A protein surface made largely of loops poses a mixed chemical problem: nonpolar side chains lie among charged groups and exposed backbone, and a binder must cover the former without leaving the latter short of partners. The target here, a HIT family protein from Flavobacteriales, offered such a surface to a 119-residue nanobody.

Target sequence: MSSVFTKIINRVLPAYIVAEDNEHIAFLDINPIAYGHLLVVPKLEVDYIFDIEDPQYIKLFSFAKKVSLAMKKAISCQRISISVIGTEVPHAHIHLIPTNSISDVNFEKEKLSLTHDNMVEITEKIKKFI

Starting nanobody: QVQLQESGGGLVQAGGSLRLSCAASGYISSIYFMGWYRQAPGKEREFVAAIIGKRGIFYADSVKGRFTISRDNAKNTVYLQMNSLKPEDTAVYYCAALKARSRNGELYWGQGTQVTVSS

The two are predicted to dock like this:
Amino acid sequence: MSSVFTKIINRVLPAYIVAEDNEHIAFLDINPIAYGHLLVVPKLEVDYIFDIEDPQYIKLFSFAKKVSLAMKKAISCQRISISVIGTEVPHAHIHLIPTNSISDVNFEKEKLSLTHDNMVEITEKIKKFI
Amino acid sequence: QVQLQESGGGLVQAGGSLRLSCAASGYISSIYFMGWYRQAPGKEREFVAAIIGKRGIFYADSVKGRFTISRDNAKNTVYLQMNSLKPEDTAVYYCAALKARSRNGELYWGQGTQVTVSS
């Protein structure tokens, strides 16, 4: 049975996709902890990120860097934080989070409630710099 | 288990409107996604519209501006308001639901409701 992220990759479920190549996809987190919080996901469905072998492991992080550079140009923030957790969805993914203070990287805080129009706007802003 | 019951299908002339309903019952406390797909004869089932999480709303390009999805959380029901209907919208419309972003990701389906748009 495929993960929620594999369903997004296969277009069974919709998402706010900002970038994609043959092996990777990036889309906004719909329960964001910060404005512009997004996920970088390998198309390979592997639960634990450290089970990904080289060179696919290295390529995943290179793709994440490319997306982070676009995010930094598109979103007013001090930096982009990177987190790998993986306790909720058994499909490796990298969180990229626009960050101004350590409290912006608190996954236990109340999630932002952005509208569809907000999410479309964020998507288009980031896509300009991919 | 989640049970989904669609209603509101029927025959309508081109340019007309229909409103579909999908009521969810059973173990519904963790439903994360509810949406509509459609399947015309001889075609693959295709995405139409969905509500994901609190406020995520998505439409297929072919229905943007004509269809509106909405939700009544008190009734565990999603609605699809279909305006300016075209013969190309003729299909069986299926409601789908997904429990919270879970490890297995299985979609639950209704039995479908026929929508026929005559020219």

All structures and binding outcomes described here were computed, not measured. Numbering runs sequentially along each chain, without an antibody scheme. Each trial changed the working design, meaning the best nanobody so far, and was compared with it.

## Trial 1: I52T and G105S

In the binder's CDR2, I52 lay against target P14 and I30, while the backbone of CDR3 residue G105 hydrogen-bonded to target K7. Changing them to threonine and serine left predicted affinity about level, and neither was kept. T52 only grazed I30, but S105 retained the bond and reached target S3, and binder I57 gained a backbone hydrogen bond to target Y16. These effects may have cancelled.

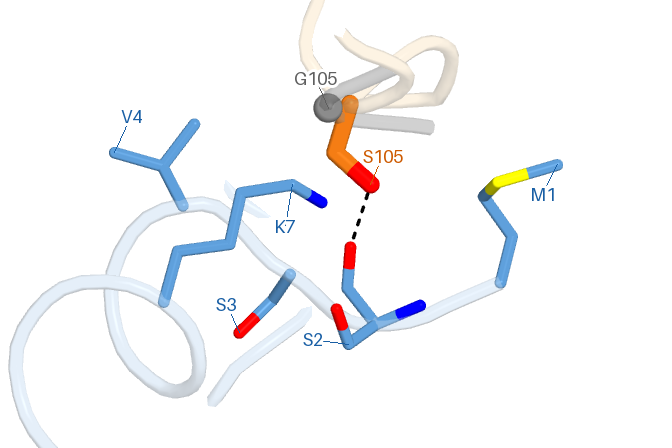
G105S is shown near target M1, S3 and K7, with the old side chain gray, the new one orange and target residues blue. These views use one predicted model apiece and draw its polar contacts as dashes; the text follows the consensus of the predictions, so the two can differ.

## Trial 2: L107Y

L107 in CDR3, which rested against target K7, became tyrosine. The result was a large predicted loss. No reliable complex emerged; perhaps the longer, rigid side chain did not fit.

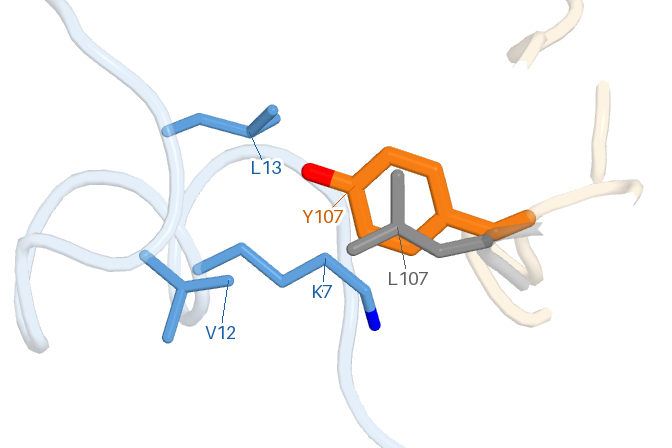
L107Y is shown with target K7, V12 and L13.

## Trial 3: F33R and N104I

These changes replaced CDR1 residue F33, which covered target L13 and P14, and CDR3 residue N104, which touched target M1. Predicted affinity was far lower, and the binder could not be placed confidently. A charge on that nonpolar patch was a plausible cause, although neither change was tested alone.

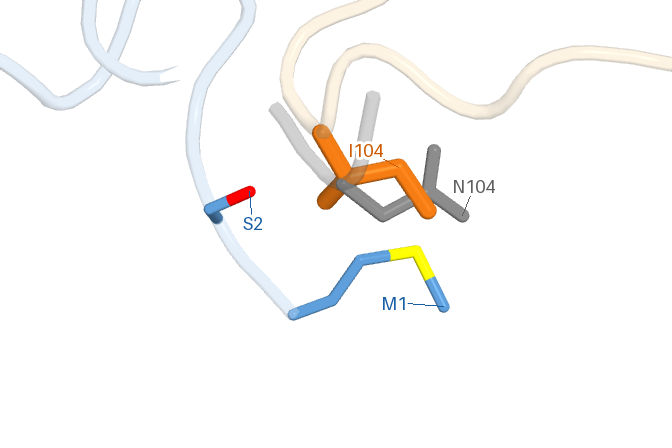
N104I is shown with target M1 and S2.

## Trial 4: N104H and E106W

N104 and E106 of CDR3 both touched target M1. Substituting histidine and tryptophan brought no clear predicted gain or loss, and the pair was dropped. H104 still met M1, while W106 found no lasting partner, suggesting that its bulk went unused.

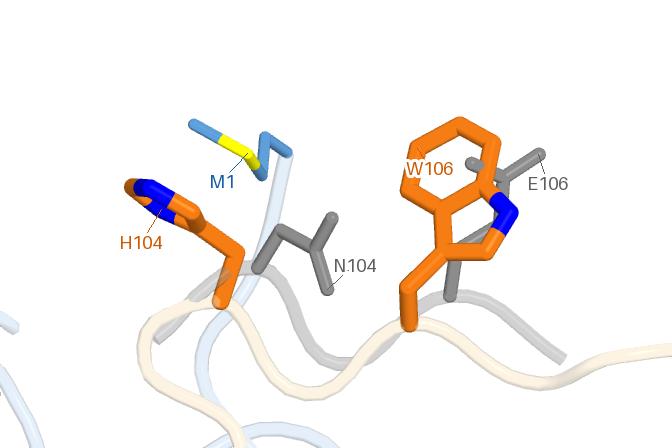
N104H and E106W are shown with target M1.

## Trial 5: R55I and F58Y

Both changes fell in CDR2, where R55 touched target T115 and F58 lay across target P14, A15 and Y16. The variant was much less likely to bind, by the model, and had no dependable pose. Burying a hydroxyl or removing the arginine could each have been costly.

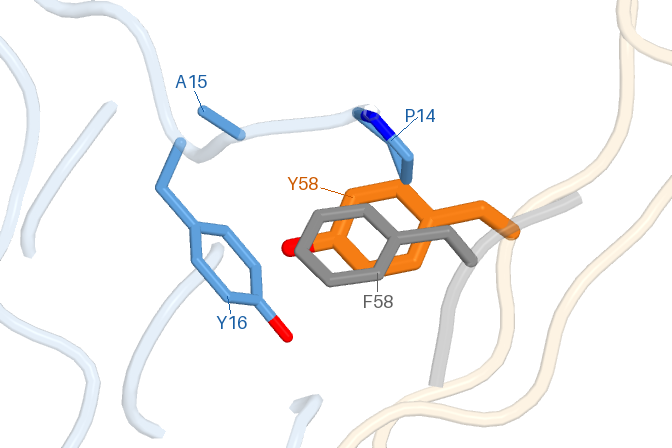
F58Y is shown with target P14, A15 and Y16.

## Trial 6: F33Y

Binder F33, over target L13 and P14, received a hydroxyl. Predicted binding hardly moved, so phenylalanine stayed. Y33 made the same contacts, probably because the ring was preserved. A new hydrogen bond from binder Y32 to target N31 brought no evident benefit.

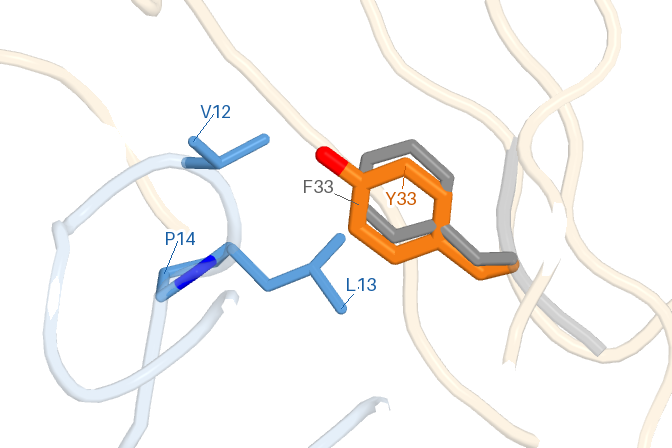
F33Y is shown with target V12, L13 and P14.

## Trial 7: I52W

Tryptophan replaced the CDR2 isoleucine that touched target P14 and I30. This produced a large predicted gain, and W52 entered the working design. It kept both contacts and added target V4, I8 and L13, so the broad indole probably buried more nonpolar surface. Elsewhere, binder Y32 traded its contact with target I30 for a hydrogen bond to N31, the binder's I57 backbone bonded to target Y16, and binder L107 reached target L13.

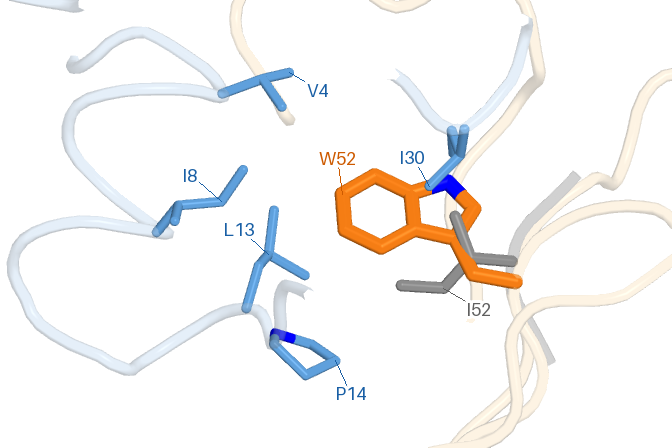
I52W is shown with target V4, I8, L13, P14 and I30.

## Trial 8: I57V and F58S

Two CDR2 side chains were shortened: I57, whose backbone bonded to target Y16 and H116, and F58, which covered target P14 through Y16. Together the changes were predicted to diminish binding sharply. No trustworthy pose remained, and loss of the aromatic ring was a likely but unproven cause.

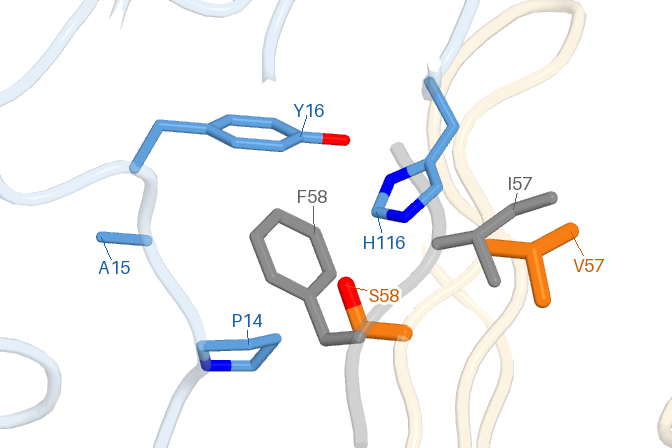
I57V and F58S are shown with target P14, A15, Y16 and H116.

## Trial 9: G56L

G56 in CDR2, which only brushed target Y16, became leucine. Predicted affinity was higher, and the change was carried forward. L56 settled against target I30, plausibly extending the nonpolar surface beside binder W52. Binder R55 also gained a hydrogen bond to the backbone of target S113, while W52 lost target I8 and I57 lost its bond to target Y16.

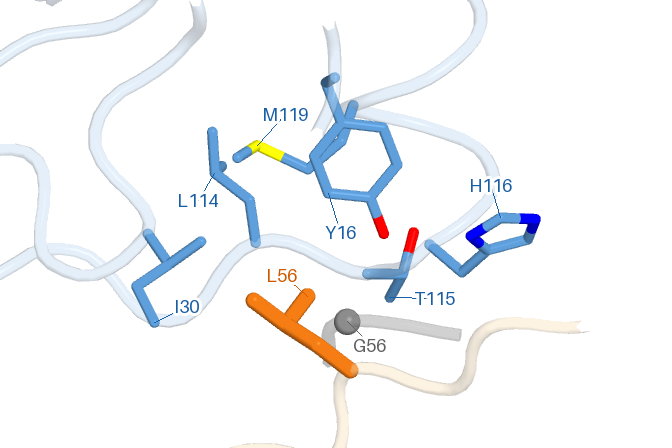
G56L is shown with target Y16, I30, H116 and their neighbours.

## Trial 10: F33Y and N104S

Binder F33 still covered target L13 and P14, and N104 still touched target M1. With tyrosine and serine there, the design was about as likely to bind, by the model, and was set aside. Those contacts persisted, and a new bond from the S104 backbone to target K7 apparently added little.

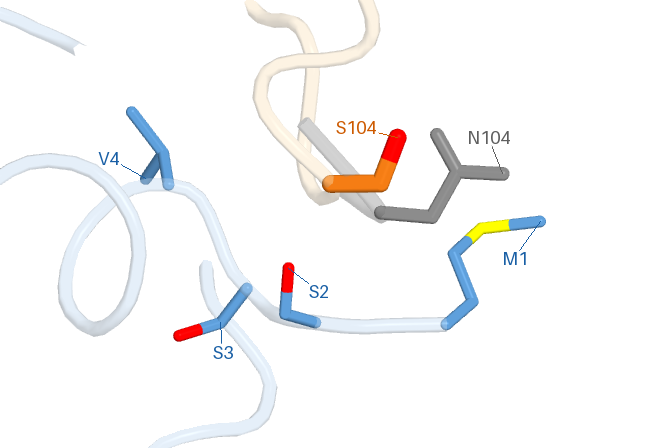
N104S is shown with target M1, S2, S3 and V4.

## Trial 11: F33Y and I57P

The same change over target L13 and P14 was paired with proline at binder I57, whose backbone bonded to target H116. The combination was predicted to boost binding, and both changes joined the working design.

Y33 kept the ring's contacts, while P57 retained the bond and also packed against H116. Binder W52 gained a hydrogen bond to the backbone of target P14 but lost V4; Y32 regained target I30, and R55 lost its bond to target S113. Since F33Y had earlier seemed neutral, proline may have helped by restricting the loop's shape, though it was never tested alone.

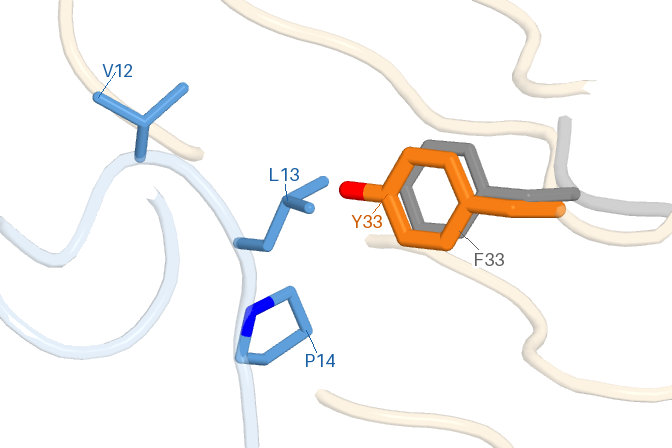
F33Y is shown with target V12, L13 and P14.

## Trial 12: A100F

A100 in CDR3, which had no stable target contact, became phenylalanine. Predicted affinity stayed much the same, and alanine was retained. The ring merely skimmed target N31, probably burying little surface.

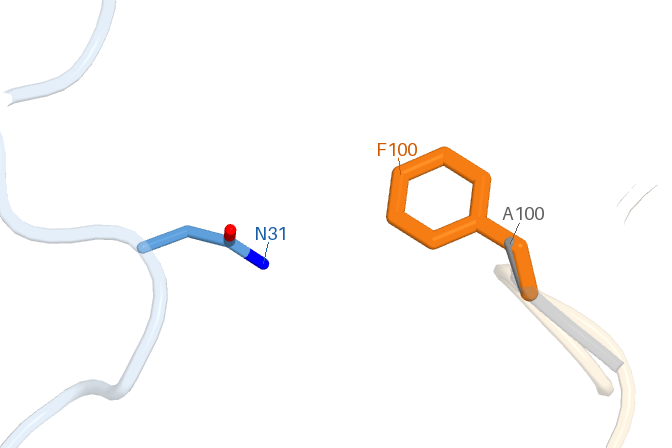
A100F is shown with target N31.

## Trial 13: S102R

Arginine replaced CDR3 residue S102, which lightly touched target V4. No appreciable predicted gain followed, and the working design stood. R102 made no persistent target contact and may have faced solvent.

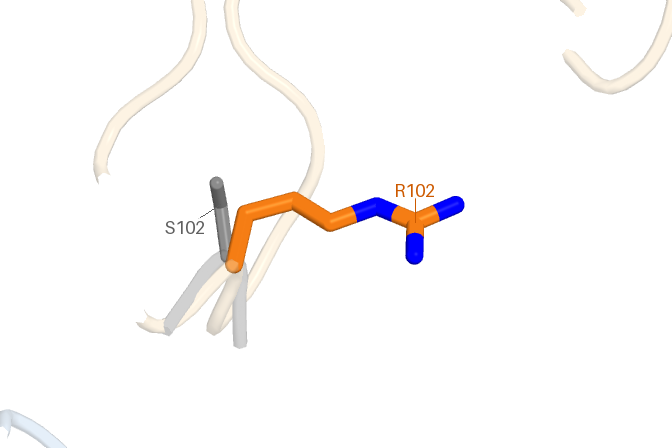
S102R is shown with no target residue close enough to draw.

## Trial 14: I28T and L56I

I28 in CDR1 had no regular target partner, whereas L56 lay against target I30 and H116. Changing them to threonine and isoleucine caused a large predicted loss. T28 remained out of contact, and I56 kept I30 but exchanged H116 for Y16. Branching nearer the backbone may have suited position 56 poorly, but an indirect effect of T28 on CDR1 could not be excluded.

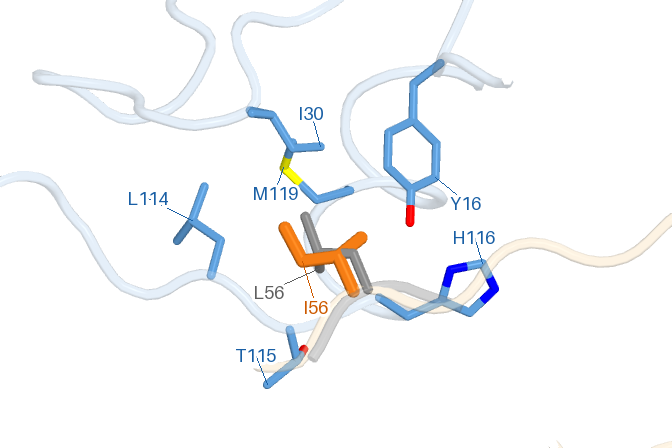
L56I is shown with target Y16, I30, H116 and their neighbours.

## Trial 15: Y33T

Binder Y33, lying on target L13 and P14, became threonine. By the model, binding was far less likely, and the pose was uncertain. Because phenylalanine and tyrosine had both served here, the small polar residue probably failed to replace the ring's coverage.

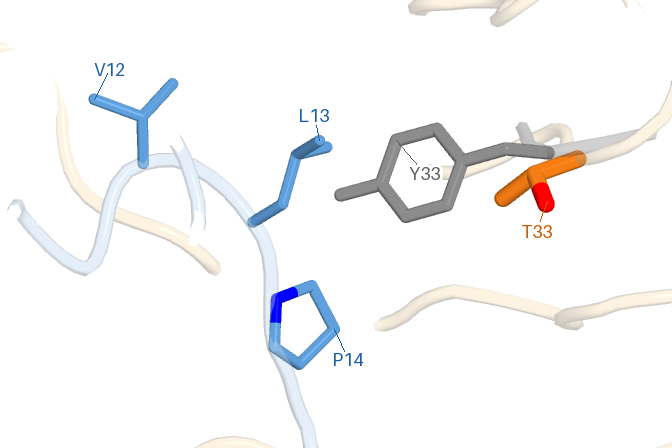
Y33T is shown with target V12, L13 and P14.

## Trial 16: E106T

Threonine replaced the CDR3 glutamate that touched target M1. Predicted binding was essentially unchanged, and E106 stayed. T106 only grazed target M1 and K7, and binder R103 lost a hydrogen bond to the backbone of target T87, suggesting that these contacts contributed little.

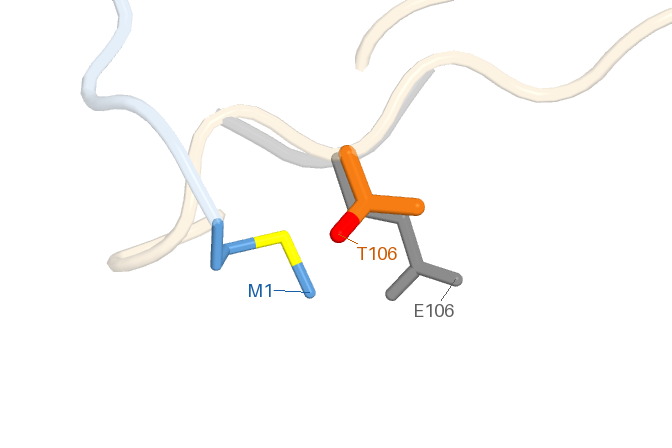
E106T is shown with target M1.

## Trial 17: F58V

Binder F58, spanning target P14, A15 and Y16, became valine. Predicted affinity was much lower, and the change was discarded. V58 still touched P14 and Y16 but missed A15, while binder L56 gained target M119. This single change suggested that the position needed the ring's breadth as well as nonpolar character.

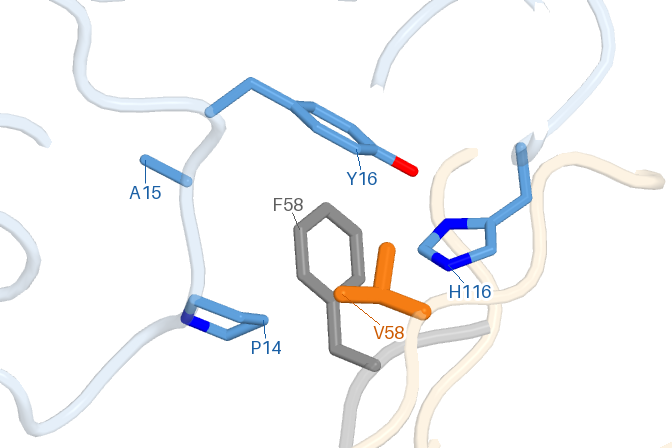
F58V is shown with target P14, A15, Y16 and H116.

## What the target wants

The best design came from trial 11 and carried F33Y, I52W, G56L and I57P. Its predicted affinity was far higher than the starting nanobody's, and its interface was modelled with confidence.

Final nanobody: QVQLQESGGGLVQAGGSLRLSCAASGYISSIYYMGWYRQAPGKEREFVAAIWGKRLPFYADSVKGRFTISRDNAKNTVYLQMNSLKPEDTAVYYCAALKARSRNGELYWGQGTQVTVSS

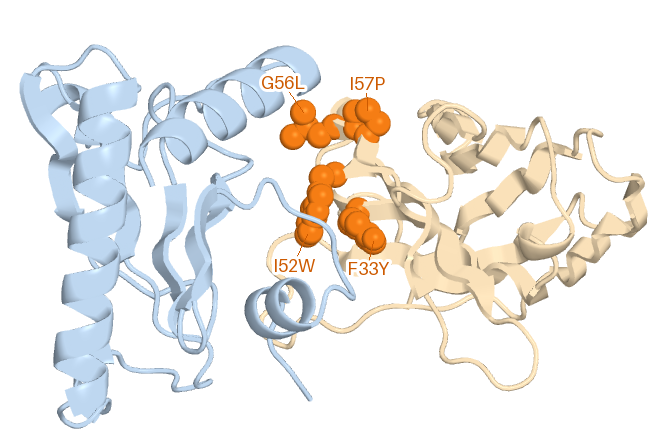
The final complex is shown with the target pale blue, the binder pale orange and side chains that differ from the start as orange spheres.

The predictions favored broad nonpolar coverage of target L13 through Y16 and I30. On the binder, that meant tryptophan at 52, leucine at 56, phenylalanine at 58 and either phenylalanine or tyrosine at 33. Proline at 57, against target H116, was favored in combination with Y33. Around this core, binder F47 and L107 added packing, while Y32, Y37 and the G105 backbone supplied hydrogen bonds.

The changes tried at CDR3 positions 100, 102 and 104 through 106 offered no predicted gain. The combinations F33R with N104I, R55I with F58Y, I57V with F58S, and I28T with L56I were strongly disfavored, although their members were not separated. The clearest changes to avoid, by the model, were tyrosine at 107 and a small side chain in place of the ring at 33 or 58.